Designing a minibinder against an Actinomadura universal stress protein

The binder covers a patch of this universal stress protein where a helix lies beside an exposed strand, forming a largely hydrophobic surface bordered by charged residues. The starting design, 67 residues long, meets it with its second helix and first strand. All structures and outcomes here come from computer models, and none has been checked by experiment.

Target sequence: MTACLLLVAEDSPSALDAARYAVDLAHRLGARIRAVNVIADGVLTDAVTRVSGHPDVDGRRDLAGRSVLAHIRHLAGLEDVETETVQRFGDVAECVLDEARRTRPDLIVLGRAGTSPPGGTALAPWARRVLEFAERPVLVVPGGWSRRNPGTP

Starting binder: ETINYKEAEKLIKQLIKDDDDDDDDDDKDDKRSLKLVLKVLKIIVKDFGFNGFLIVFNGQILGSQSN

This is the structural model for those sequences.
Amino acid sequence: MTACLLLVAEDSPSALDAARYAVDLAHRLGARIRAVNVIADGVLTDAVTRVSGHPDVDGRRDLAGRSVLAHIRHLAGLEDVETETVQRFGDVAECVLDEARRTRPDLIVLGRAGTSPPGGTALAPWARRVLEFAERPVLVVPGGWSRRNPGTP
Amino acid sequence: ETINYKEAEKLIKQLIKDDDDDDDDDDKDDKRSLKLVLKVLKIIVKDFGFNGFLIVFNGQILGSQSN
Repeated sequence: MTACLLLVAEDSPSALDAARYAVDLAHRLGARIRAVNVIADGVLTDAVTRVSGHPDVDGRRDLAGRSVLAHIRHLAGLEDVETETVQRFGDVAECVLDEARRTRPDLIVLGRAGTSPPGGTALAPWARRVLEFAERPVLVVPGGWSRRNPGTP
Repeated sequence: ETINYKEAEKLIKQLIKDDDDDDDDDDKDDKRSLKLVLKVLKIIVKDFGFNGFLIVFNGQILGSQSN
């Protein structure tokens, strides 16, 4: 059967960098991608909703998440990489671990912010939990992994 | 703890080399997944010298940037 990469998709530069590399890897490996976007419930979201008085904030987060997944489907399509996308709601780490248990990917792919010191590993708490508890291998892609070729368009 | 590519490759190959006679579905998935990880390691090393990448399995670092 075709190998599967479970990609954690977020609307952030580091997550988008990881997504681009995951598509490149899948193409070179002959693997397929399952991209999961998690919309987290949060106290900050409640505070913003209270100020606005409307669920527009949730709608914007949902739209941003759907846009990221659509972008990933587009990138994968350019490389003829089979892609499935899913959006989840809840705790990021729990959703990712649940997706991994349900779908049993061969590799989980997630990104790391590249703003930490060189060689740094500033991992979000949810990512550390995924690394600790996942029963599938996890690849962490550094932000700015293509930095060595800044002159290339 | 930092594990160089050669140590990671050796560990993964040992895990893959374990008995294939077991019909446990988890063992089949683990071996297939570990073979994919070997390919990924080779790709990353060839492309970037494993700069800044990290691979973890069952709480164990299988590969990271190191000297």

Each step makes substitutions in the reference, the leading design at that point, and is judged against it.

1. What happens when the binder's second helix takes S to N at position 33 and V to S at position 40? Prediction: the pair underperforms in silico. N33 keeps the hydrogen bond to the backbone of target D106 but loses serine's packing against D106 and P137. V40 rested against target L25, whereas polar S40 only grazes L29 and L107. Lost hydrophobic contact is a plausible cause, though either substitution could be responsible.

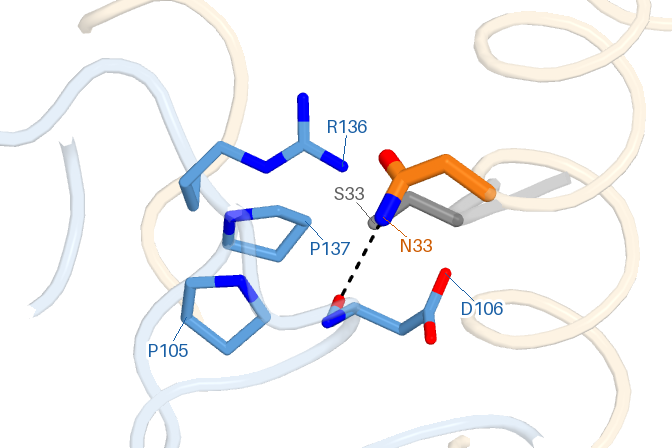
S to N at position 33 near target D106, R136 and P137, with the old side chain gray, the new one orange and target residues blue. These views use one predicted model apiece and draw its polar contacts as dashes; only those that persist from model to model count as bonds in the text.

2. How does R to N at position 32, in the same helix, fare? Prediction: binding is essentially unchanged. R32 lay against target M1 and formed a salt bridge with D106, which the shorter, neutral asparagine hardly reaches. The bridge seems dispensable, perhaps because binder S33 gains hydrogen bonds to target D106 and R136. The starting design remains the reference.

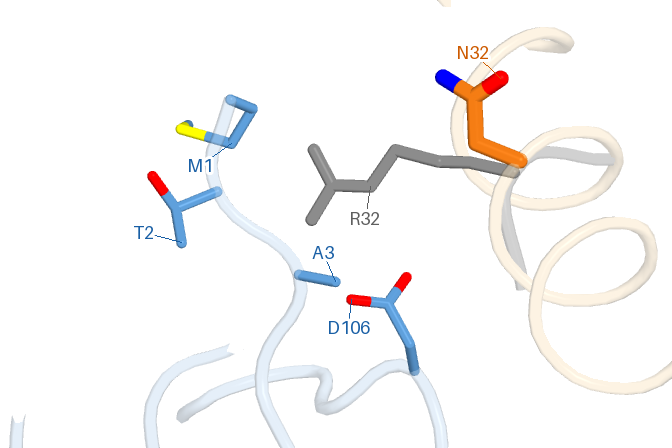
R to N at position 32, with target M1, A3 and D106.

3. What about A to S at position 8, in the first helix, with N to G at position 58, in a loop? Prediction: the design performs on a par with the reference. Position 8 has no lasting hold on the target in either form, and glycine gives up only asparagine's faint contact with target A134. Neither substitution is kept.

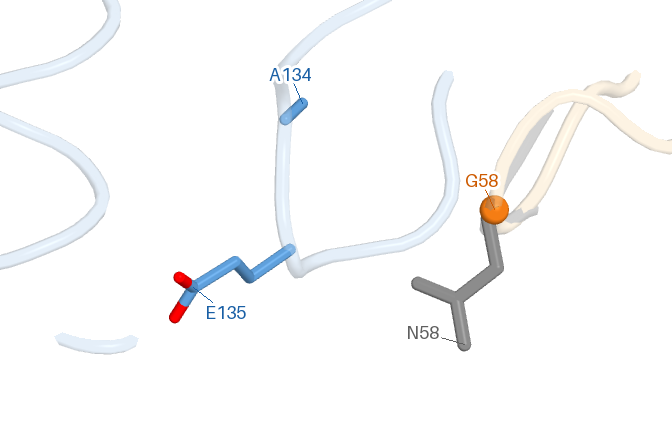
N to G at position 58, with target A134 and E135.

4. What follows from F to V at position 57, in the first strand? Prediction: there is no appreciable change in silico. The phenylalanine ring lay against target R136 and P137, while valine just brushes P137. A large ring appears optional here, but the reference stays as it is.

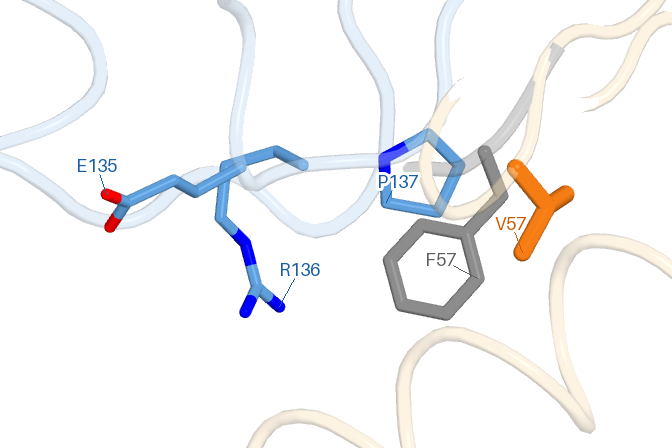
F to V at position 57, with target R136 and P137.

5. What comes of F to W at position 53, in that strand, together with N to K at position 58? Prediction: the pair is predicted to strengthen binding and becomes the reference. F53 nestled among target Y21, V141, P142 and W145, yet W53 only skims V140 and P142. K58 lightly touches target A134 and E135, where its positive charge may suit the glutamate. Elsewhere, binder V40 gains contact with target L107, I44 with L139, and S33 a hydrogen bond to R136. The helix may be seating better, but neither substitution can be credited alone.

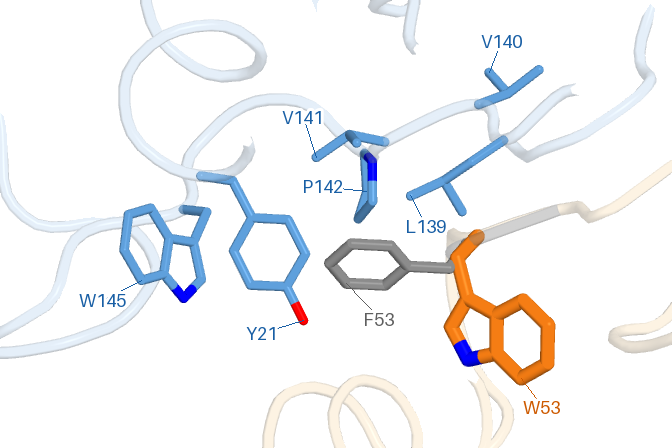
F to W at position 53, with target Y21, V140, V141, P142 and W145.

6. What is the effect of S to A at position 33? Prediction: modelled binding holds steady. Alanine loses the hydrogen bonds to target D106 and R136 but still fits against D106 and P137, suggesting that a close fit matters more than the hydroxyl. The reference keeps serine.

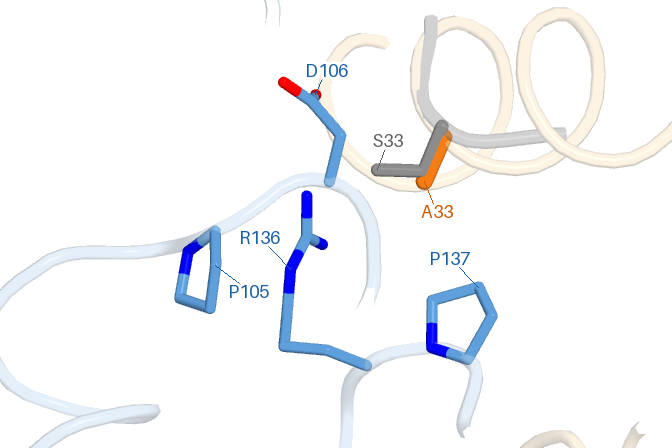
S to A at position 33, with target D106, R136 and P137.

7. How does the loop before the first strand respond to N to G at position 51? Prediction: the design outperforms the reference in silico and replaces it. Both residues make only glancing contact with target P142, and binder R32 and S33 lose some interactions, so the contacts do not explain the gain. Glycine may allow a backbone shape that eases the turn into the strand.

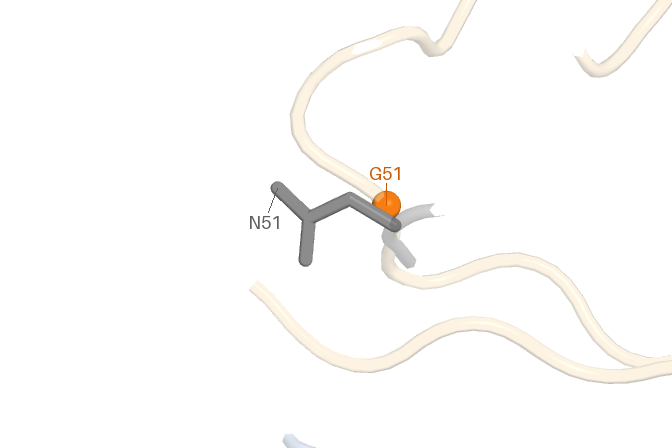
N to G at position 51, with no target residue close enough to be drawn.

8. What about G to I at position 52, where the strand begins? Prediction: the substitution is predicted to weaken binding sharply. Glycine sat lightly against target R112, V140 and P142. Isoleucine only skims R112 and P142, and binder F48 loses contact with target V141. A branched side chain probably restricts the backbone or crowds this corner, so G52 stays.

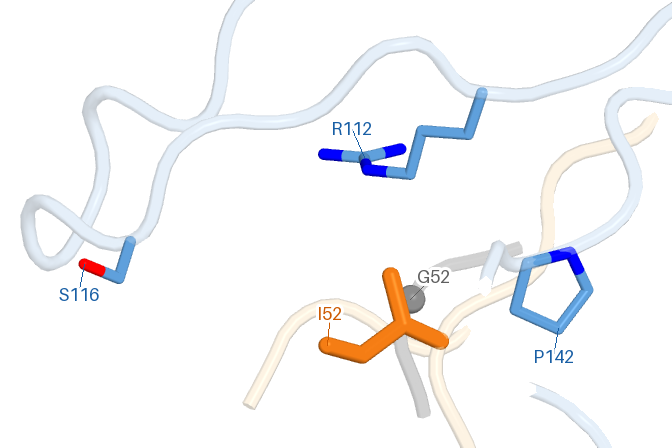
G to I at position 52, with target R112, S116 and P142.

9. And if G to I at position 52 comes with Q to K at position 60, in the second strand? Prediction: the pair underperforms by a wide margin in silico. I52 now presses against target P142, but binder F48 again loses target V141, and binder K58 slips from target E135. Position 60 has no regular target contact either way. Given step 8, isoleucine is the likely cause, and both are discarded.

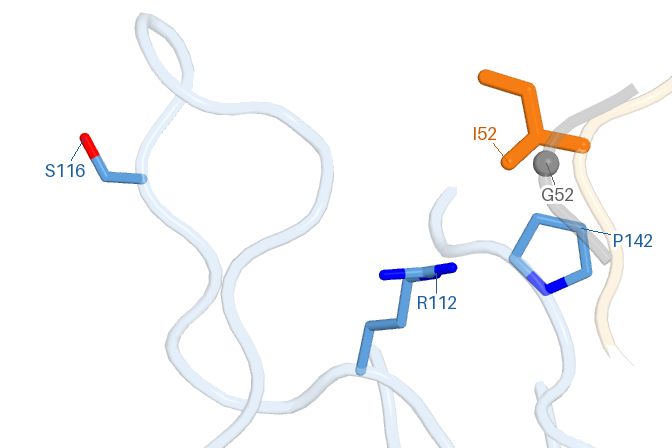
G to I at position 52, with target R112, S116 and P142.

10. What does F to K at position 50 do? Prediction: binding is about the same. Neither side chain at this loop position engages the target consistently, which may be why such different chemistry is tolerated. The reference retains F50.

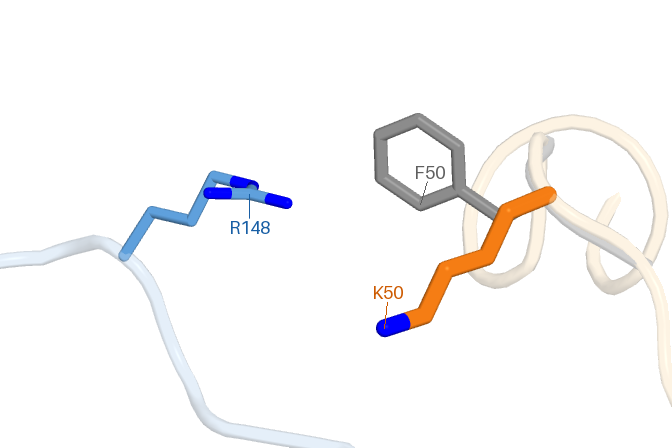
F to K at position 50, with target R148.

11. How does F to N at position 48, in the same loop, compare? Prediction: it is predicted to impair binding and is dropped. In the reference, F48 sits among target Y21, V141, P142 and W145, a hydrophobic cluster well suited to an aromatic ring. Small, polar asparagine loses these contacts. Binder V40 and I44 also lose target L107 and L139, suggesting that the ring helps seat the helix.

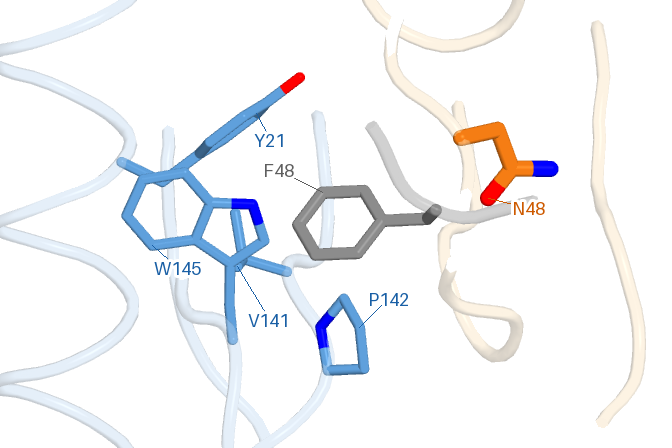
F to N at position 48, with target Y21, V141, P142 and W145.

12. What results from D to E at position 47, in the second helix, with L to I at position 62, in the second strand? Prediction: the pair underperforms the reference in silico and is set aside. D47 lay against target Y21, hydrogen bonded to it and formed a salt bridge with R28, despite the like charge of D24 nearby. The longer glutamate keeps only the bridge. Losing Y21 may be the cost, although position 62, without any firm target contact, could act through the binder's fold.

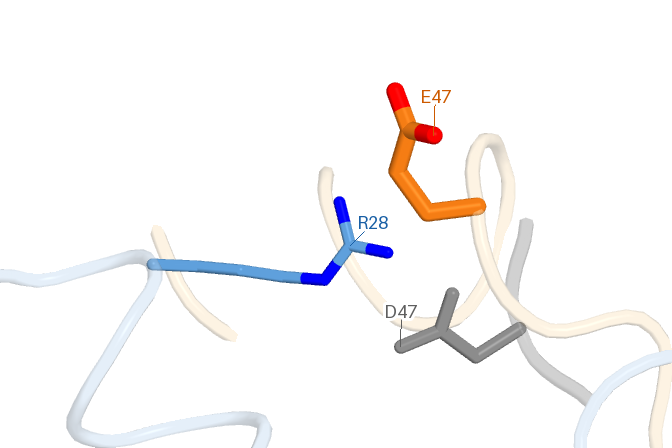
D to E at position 47, with the old binder laid onto the new pose and target R28 drawn.

13. What about L to W at position 36, in the second helix, with K to L at position 58? Prediction: a large weakening of binding is expected, so neither is kept. W36 touches target A3, L29 and D106, as leucine did, while L58 loses lysine's contact with target E135. The binder shifts, breaking the salt bridges from its D29, D30 and R32 to target R104, R136 and D106, respectively. The bulky ring may displace the helix, but the loss of lysine could also contribute.

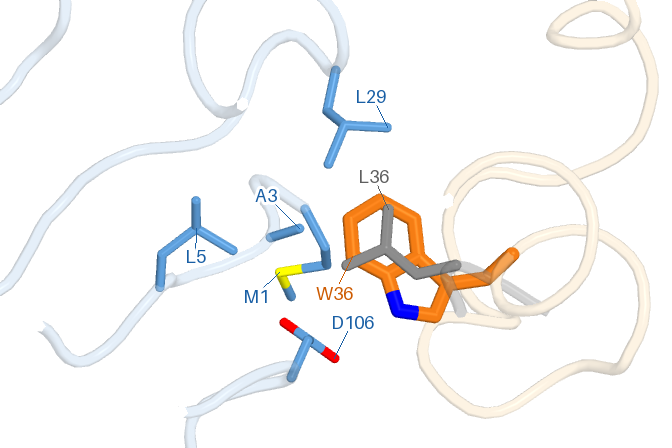
L to W at position 36, with target A3, L29 and D106.

14. How does G to Y at position 59, in the loop between the strands, fare? Prediction: it is predicted to impair binding severely, and glycine stays. G59 grazed target L131 and E132, whereas tyrosine finds no stable contact. Binder K58 also loses target E135, and F48 loses V141. This turn probably depends on glycine's flexibility or small size.

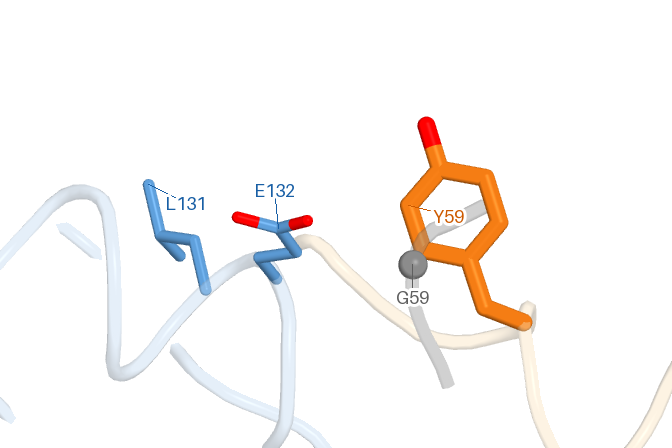
G to Y at position 59, with target L131 and E132.

15. What follows from F to P at position 48 with Q to I at position 65, in the second strand? Prediction: the design greatly underperforms in silico and is not adopted. Proline loses the ring's contacts with target Y21, V141, P142 and W145, and binder F50 meeting target Y21 does not make up the deficit. Position 65 has no sustained target contact in either form. Losing F48 fits step 11, though proline's rigidity or I65 could add to the cost.

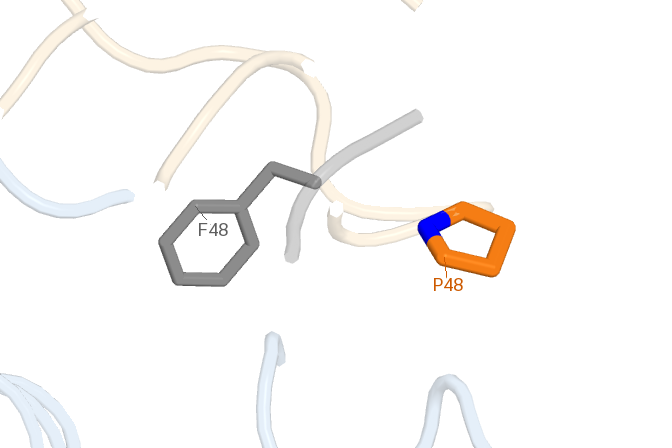
F to P at position 48, with the old binder laid onto the new pose and no target residue close enough to be drawn.

16. What comes of S to I at position 33 with G to N at position 59? Prediction: the pair is predicted to weaken binding greatly, and the reference stands. I33 rests against target R136 and P137 but loses serine's hydrogen bonds and its contact with D106. N59 merely brushes target E132, and binder K58 again loses target E135. Since alanine at position 33 was tolerated, isoleucine's bulk or the missing glycine is a likelier cause than the missing hydroxyl.

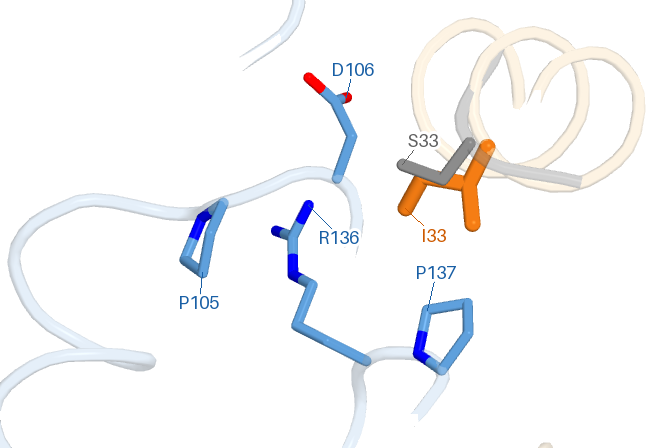
S to I at position 33, with target D106, R136 and P137.

The best design overall comes from step 7 and carries N to G at position 51, F to W at position 53 and N to K at position 58. It far outperforms the starting design in silico, and its interface is predicted with confidence.

Final binder: ETINYKEAEKLIKQLIKDDDDDDDDDDKDDKRSLKLVLKVLKIIVKDFGFGGWLIVFKGQILGSQSN

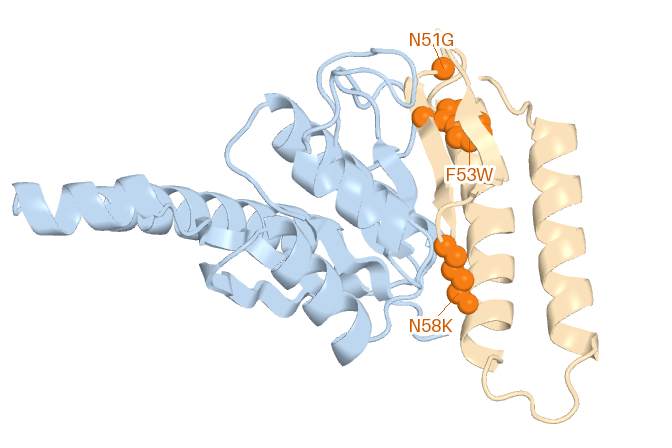
The whole final complex, with the target pale blue, the binder pale orange and side chains that differ from the start as orange spheres.

The predictions favor a binder whose helix lays aliphatic side chains (L36, V37, V40, I43 and I44) over target L25, L29, L107, P137 and L139, and whose strand pairs through the backbone of L54 and V56 with target V140 and V138. These contacts describe the model, as most were never varied. Binder D29 and D30 meet target R104 and R136 at the rim, and D47 reaches target Y21 and R28.

The substitutions point to an aromatic ring at binder position 48 for the cluster around target Y21 and W145, glycine at 51, 52 and 59, and W53 together with K58. Serine or alanine suits position 33, while 32, 50 and 57 tolerate the replacements tried. The predictions argue against removing the ring at 48 or adding bulk at 52 or 59. With less certainty, because each came with another substitution, they also disfavor larger side chains at 33, 36 and 47 and a polar one at 40.